# Editing a minibinder against a DUF402 protein

The target is a DUF402 domain-containing protein from unclassified Lachnospiraceae, and the sequence used may be just one domain of it.

Target: MKTKRMTRSDWKRVYRKRFYMENYEHSGKNGKISLFTIEDLRAPLLVCYQEKWITVADVNYSWLQIAFEGEYFWLTAMFDEKNCLKEIYVDMTDGNNLETEDPYFRDMYLDYVIMGDSDEVIELDRDELEEAYDYGEITKEQYIRTLMEGERLLGFLTAHGEDVKELVKREQRRLKRCSLSDLGRSI

The site is a largely helical surface, approached here by a 69-residue minibinder.

Starting binder: NDDEEKRKEALKRLEELIEKLKKRAGKDDERFRRLIRIAELLMKDMEENGPEDIEEAMRFMAGLMELAQ

Backbone model:
């Protein structure tokens, strides 16, 4: 299991970025919301889904992240330099550690993606989750919970994908203004 | 005892859920097949553990019942 941090401080590809984070509440749940904007990186990051290539990280791209206490997923929405949504990427997690200076999660392998120009929910890496369980790398509790929470998330994204896109677009605009007022806060 | 009765009732409810899901999955529904797999995992877990050690599996079963609605 990999550990991922909200600041992405261990991400060697990115040389400089601006980072902003605040407490967040949505639909009665408390959590964290953040935005980082890439200022300099080694090379653009491209990903391929169903033979379609999209760029998800480059200069002046921004990543919006939302995570809630007591949930088992972590949402990342990736925007290009013109603030167009490239994708929403949702990691299944072993819980979200939000009470630290740099919130983090342990990746439970299973992921869900919605590309910015599509309604389709794409599931990724279920075979890695299965393999991790088969080799004893995760517990039975972790495995079953991830399967169930994955089904819950898939149902939600399928039914409410457009609402989620509108939410992340609105919050990205808001946080981009907050991030500009905090210039010089590099991770 | 109470713990063994709880385990037996839970296993019966999971068997009933699997049968219900199989009827709904007969057309085309990878989702129902995935839910059946989860139910089968929970039944195996409950069968492999002592009746006093299934509280966690019981919590997962409640969540699965909600998902299957």
């Amino acid at each position: 299991m990999k550990t991922k941090r909200m600041t992405r401080s261990d991400w060697k590809r990115v040389y400089r970025k601006r980072f902003y984070m605040e407490n967040y509440e949505h639909s009665g749940k408390n959590g964290k919301i953040s935005l980082f904007t890439i200022e300099d990186l080694r090379a653009p990051l491209l990903v391929c889904y169903q033979e379609k290539w999209i760029t998800v990280a480059d200069v002046n791209y921004s990543w919006l992240q939302i995570a809630f206490e007591g949930e088992y997923f972590w949402l990342t929405a990736m925007f290009d330099e013109k603030n167009c949504l490239k994708e929403i990427y949702v990691d299944m997690t072993d819980g979200n550690n939000l009470e630290t200076e740099d919130p983090y999660f342990r990746d439970m392998y299973l992921d869900y993606v919605i590309m910015g120009d599509s309604d389709e929910v794409i599931e990724l890496d279920r075979d890695e989750l299965e393999e991790a369980y088969d080799y004893g790398e995760i517990t039975k509790e972790q495995y079953i919970r991830t399967l169930m929470e994955g089904e819950r998330l898939l149902g939600f994204l399928t039914a409410h994908g457009e609402d989620v896109k509108e939410l992340v677009k609105r919050e990205q605009r808001r946080l981009k203004r907050c991030s500009l007022s905090d210039l010089g806060r590099s991770i | 005892n109470d713990d063994e009765e709880k385990r037996k009732e839970a296993l019966k409810r999971l068997e009933e859920l699997i049968e219900k899901l199989k009827k709904r999955a007969g057309k085309d529904d990878e989702r129902f097949r995935r839910l059946i797999r989860i139910a089968e995992l929970l039944m195996k877990d409950m069968e492999e553990n002592g009746p006093e050690d299934i509280e966690e599996a019981m919590r997962f079963m409640a969540g699965l019942m909600e998902l299957a609605q």

Target residues I144, L147 and M148 form a hydrophobic strip, bordered by Y143 and charged residues including E130, K140, E141, R145, E151 and R152. The binder's second and third helices lay against it. Every structure here, and every gain, loss or lack of change in binding, was computed rather than measured.

## Step 1: R31T, D45N and E56Q

Together, these edits were predicted to impair binding severely. Binder N45 still packed against target K140 but lacked the aspartate's salt bridge. Q56 replaced a like-charge approach to target E141 with a hydrogen bond, while position 31 remained peripheral. The lost salt bridge may have mattered, but no edit was tested alone.

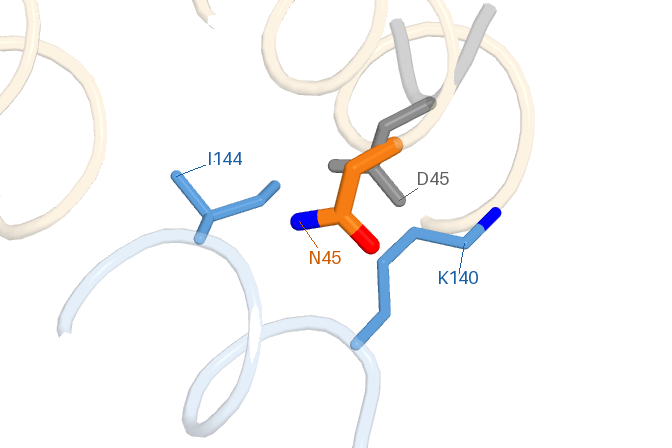
D45N beside target K140 and I144, with the old side chain gray, the new one orange and target residues blue. Here and below, any dashes link polar atoms that lie close in one sampled model; some don't hold up in repeat predictions, and the text doesn't count them.

## Step 2: L42M

A large loss of binding was predicted for L42M. The methionine kept leucine's contact with target I144 and also reached M148, but binder E48 lost its salt bridge to target K140. Perhaps the longer side chain disturbed how the helix sat.

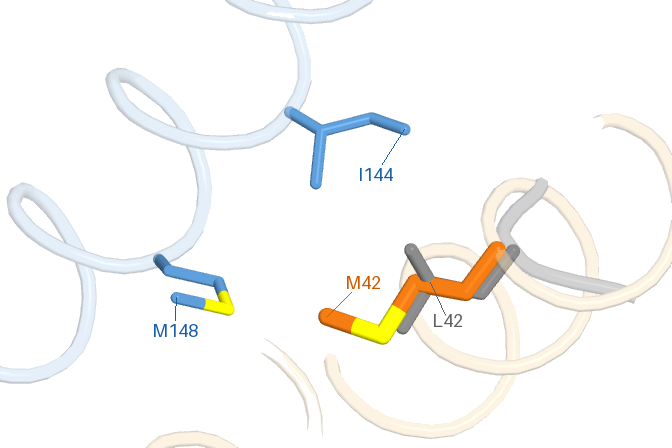
L42M with target I144 and M148.

## Step 3: L42F

L42F was predicted to impair binding sharply as well. The ring packed against target I144, as leucine had, while binder F60 lost touch with target R145. With methionine, this suggested that position 42 needed leucine's shape as well as its hydrophobicity.

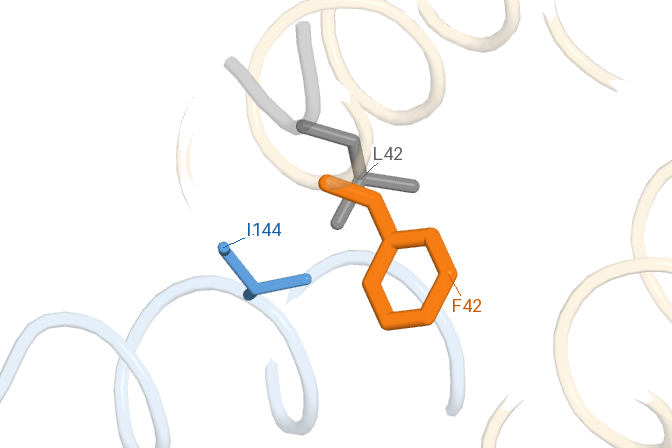
L42F next to target I144.

## Step 4: R37M

Modelled binding fell steeply with R37M. Arginine, on the second helix, had made a salt bridge with target E130 and a hydrogen bond to Y143. Methionine could supply neither and found no steady partner, which probably explained the loss. The starting sequence remained the best design so far.

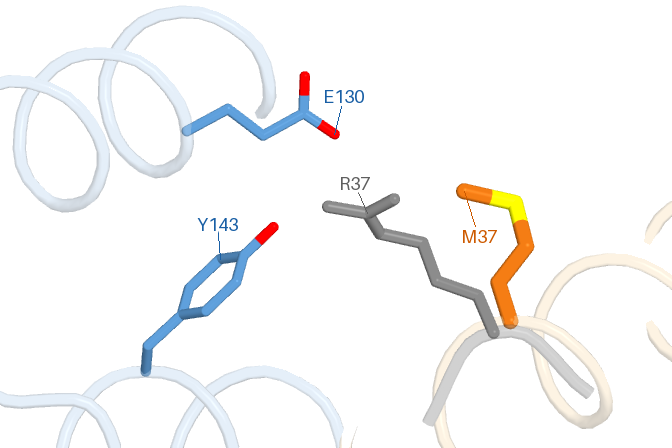
R37M with target E130 and Y143.

## Step 5: F60I

F60I was predicted to improve binding. On the third helix, isoleucine kept phenylalanine's packing against target I144, R145 and M148, giving up only E141. Elsewhere, binder R31 gained a salt bridge and a hydrogen bond with target E151, while binder E48 lost its bridge to K140. The smaller, branched side chain may have seated better on the strip. The edit was carried forward.

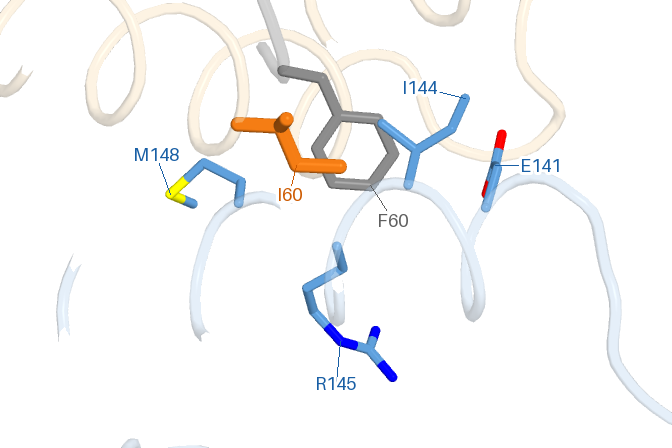
F60I among target E141, I144, R145 and M148.

## Step 6: L64F

Against the new best design so far, L64F was predicted to impair binding heavily. Both side chains packed on target M148, but with the ring present, binder I60 lost target I144 and binder L67 lost M148. The extra bulk probably pushed these third-helix neighbours off the surface.

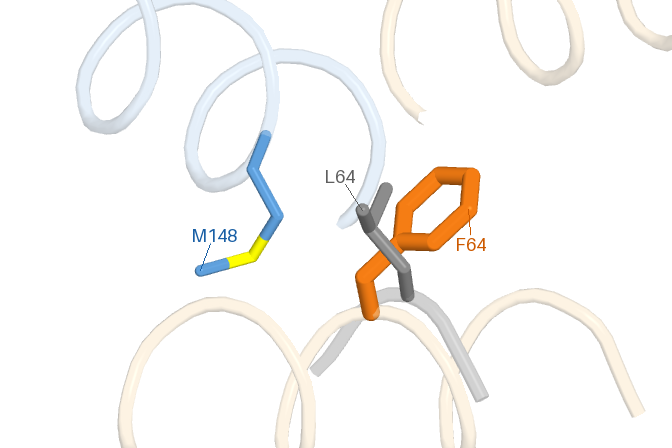
L64F beside target M148.

## Step 7: R34K, L42I and R59E

This combination brought a large predicted drop in binding. Binder R34 had formed a salt bridge with target E151, L42 had packed on I144, and R59 had only grazed M148. The variant could not be placed reliably on the target, so its contacts offered no explanation.

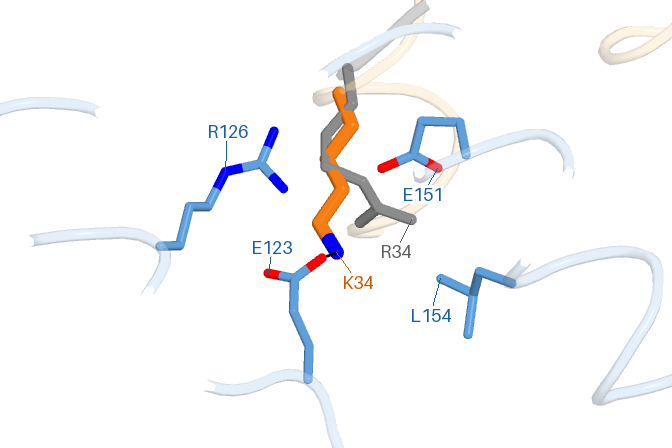
R34K with target E123, R126, E151 and L154.

## Step 8: R34M, L41V and E66A

These edits, too, were predicted to impair binding greatly. They removed the charges behind binder R34's salt bridge to target E151 and E66's to R152, and shortened L41, which had rested on target I144. Any of these could have contributed, and the new binding geometry was too uncertain to interpret.

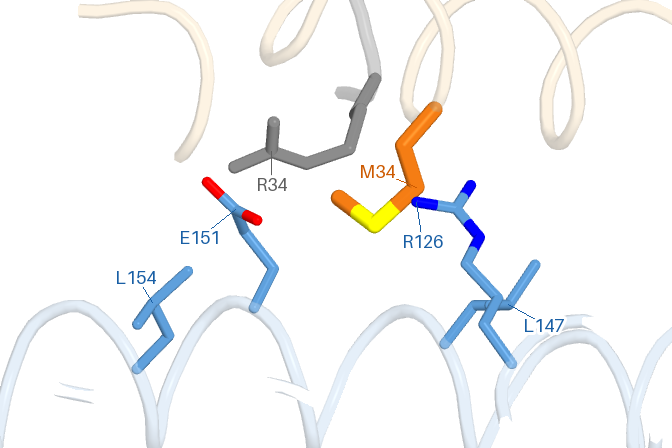
R34M with target R126, L147, E151 and L154.

## Step 9: L42T, E48D and E52L

Binding was predicted to be much weaker with this trio. Small, polar T42 scarcely reached target I144, and D48 lost the glutamate's marginal contact with K140. In the binder's loop, L52 still packed on target E141, but a backbone hydrogen bond disappeared. Binder I60 also left I144, so thinner packing there was one plausible cause.

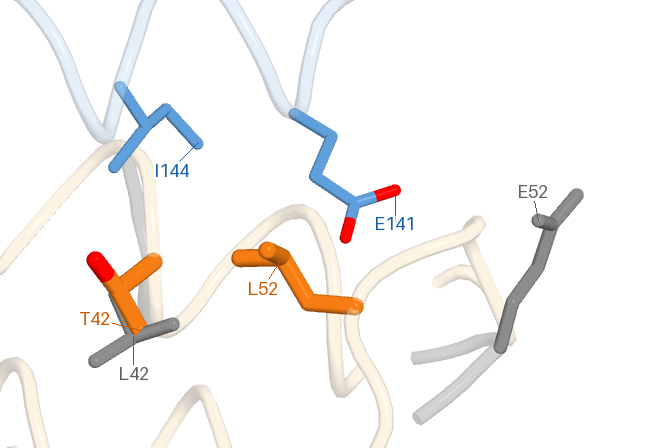
E52L and L42T near target E141 and I144, with the old binder laid onto the new pose.

## Step 10: E9S, K44E and D53K

The three edits together were predicted to improve binding. Binder K44 had had no steady target partner, whereas E44 formed a salt bridge with target K140. Binder E48 regained its own bridge to that lysine, although R31 let go of target E151. Position 9 stayed off the interface, and position 53 only brushed target E141. Acidic residues gathering around K140 offered a likely explanation, though K44E was never isolated. All three edits joined F60I in the best design so far.

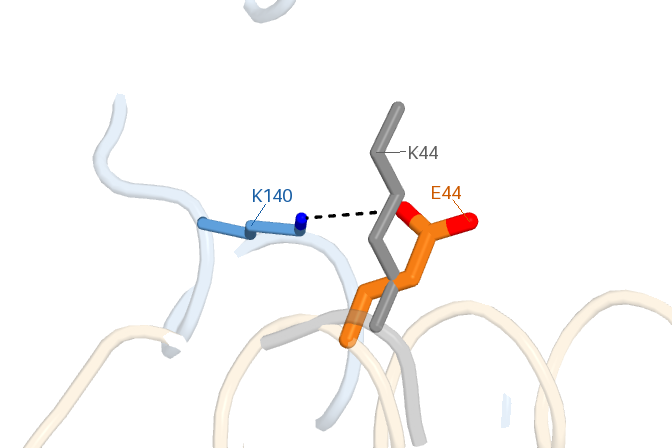
K44E beside target K140.

## Step 11: L64V

L64V was predicted to impair binding. Valine hardly reached target M148, on which leucine had packed. New salt bridges from binder R31 to target E151 and from K53 to E141 apparently did not compensate for the shorter side chain.

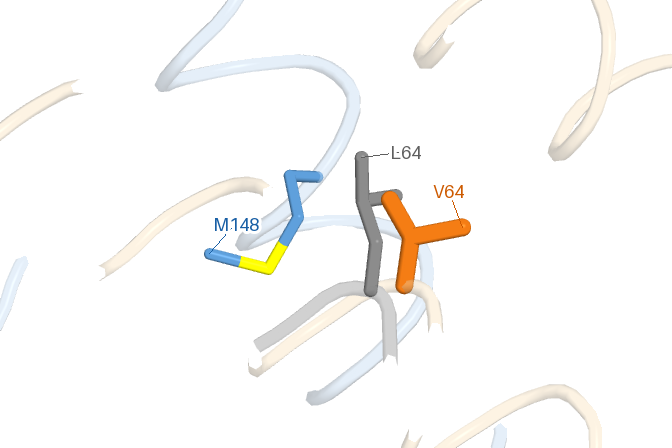
L64V near target M148.

## Step 12: L64M

With L64M, the predicted loss of binding was large. The binder shifted, and methionine left target M148 to skim E151 and G155. Binder L42 and A57 picked up M148, but E48 lost its bridge to target K140. Since larger, smaller and unbranched replacements had all fared worse, leucine seemed to fit this position closely.

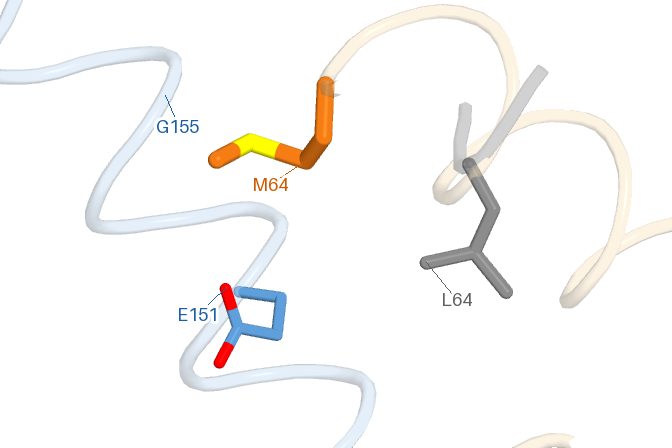
L64M with target E151 and G155, with the old binder laid onto the new pose.

## Step 13: L41Y, L42F and I60V

This set was predicted to impair binding drastically. All three original residues had packed on target I144; the edits put rings at two positions and trimmed the third. Poor fit was conceivable, particularly given L42F's earlier result, but no dependable model of the complex emerged to show it.

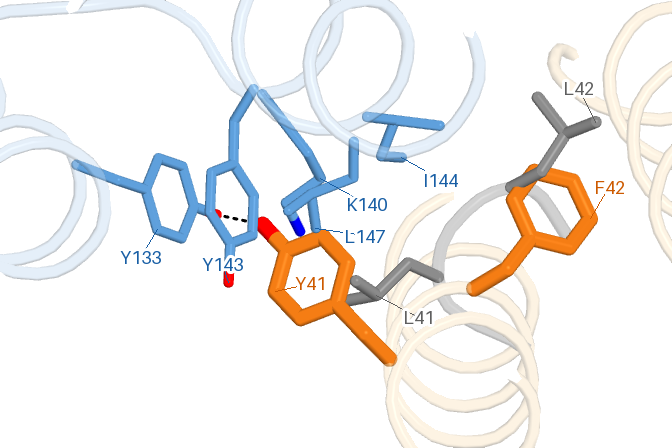
L41Y and L42F with target Y133, K140, Y143, I144 and L147.

## Step 14: L42I, E56D and L67E

Computed binding again declined sharply with these edits. Binder I42 kept contact with target I144, but the shorter D56 lost glutamate's salt bridge to R145. L67 had packed on target M148, E151 and R152, whereas E67 merely grazed G155. A carboxylate would be expected to suit that spot poorly, beside a methionine and another acid, though its share of the loss was unknown.

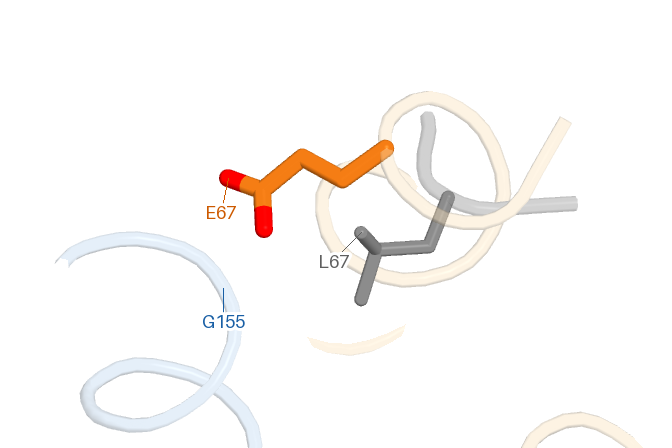
L67E near target G155, with the old binder laid onto the new pose.

## Step 15: R31L, I38M and L41F

A major weakening of binding was predicted for this variant. Binder R31 had been peripheral, but I38 had covered target L147 and M148, and L41 had covered Y143 and I144. Reshaping both may have spoiled the second helix's fit, although the placement was too uncertain to tell.

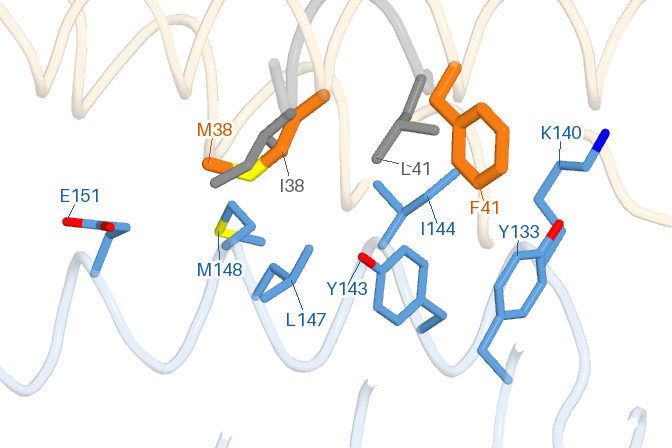
I38M and L41F with target Y133, K140, Y143, I144, L147, M148 and E151.

## Step 16: R59L

R59L was predicted to impair binding. In the best design so far, this arginine packed against target loop residue Y72 and formed a salt bridge with E149, despite lying near the positive R145 and R152. Leucine made no steady target contact, suggesting that arginine's reach and charge outweighed the repulsion. The edit was not kept.

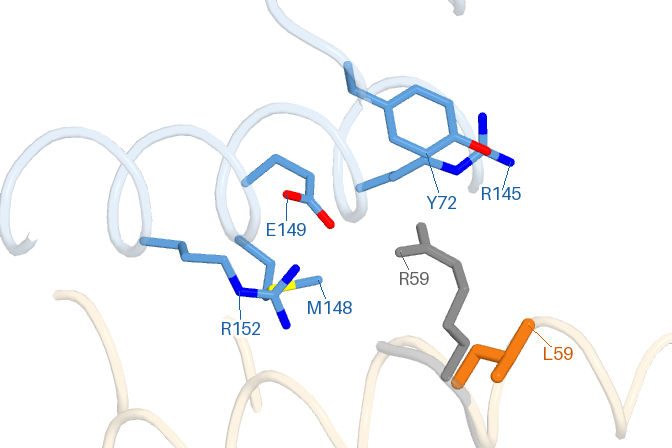
R59L with target Y72, R145, M148, E149 and R152.

## The resulting design

The overall best design came from step 10 and carried E9S, K44E, D53K and F60I. It was predicted to bind better than the start, with a confidently modelled interface.

Final binder: NDDEEKRKSALKRLEELIEKLKKRAGKDDERFRRLIRIAELLMEDMEENGPEKIEEAMRIMAGLMELAQ

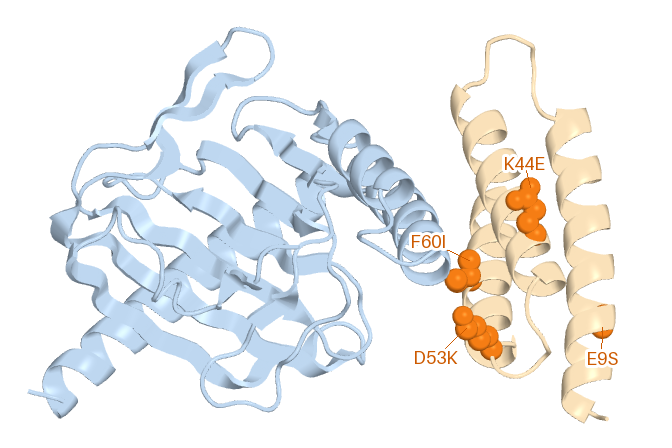
The final complex, with the target pale blue, the binder pale orange and side chains that differ from the start as orange spheres.

## What this target wants

The predictions favored aliphatic side chains over the target's I144, L147 and M148, supplied by binder I38, L41, L42, I60, L64 and L67. Single edits supported isoleucine over phenylalanine at 60, and leucine over every alternative tested alone at 42 and 64. Evidence for 38, 41 and 67 came only from contacts and combined edits.

Around that core, the predictions favored long, complementary charges, most clearly binder R37 for target E130 and Y143, and binder R59 for target E149 and Y72. The final model also paired binder R34 with target E151, E56 with R145, E66 with R152, and both E44 and E48 with K140, with binder D45 packed alongside.

The changes to avoid, by these predictions, were adding aromatic bulk to the core, altering the leucines at 42 and 64, and replacing the arginines at 37 and 59 with hydrophobic residues.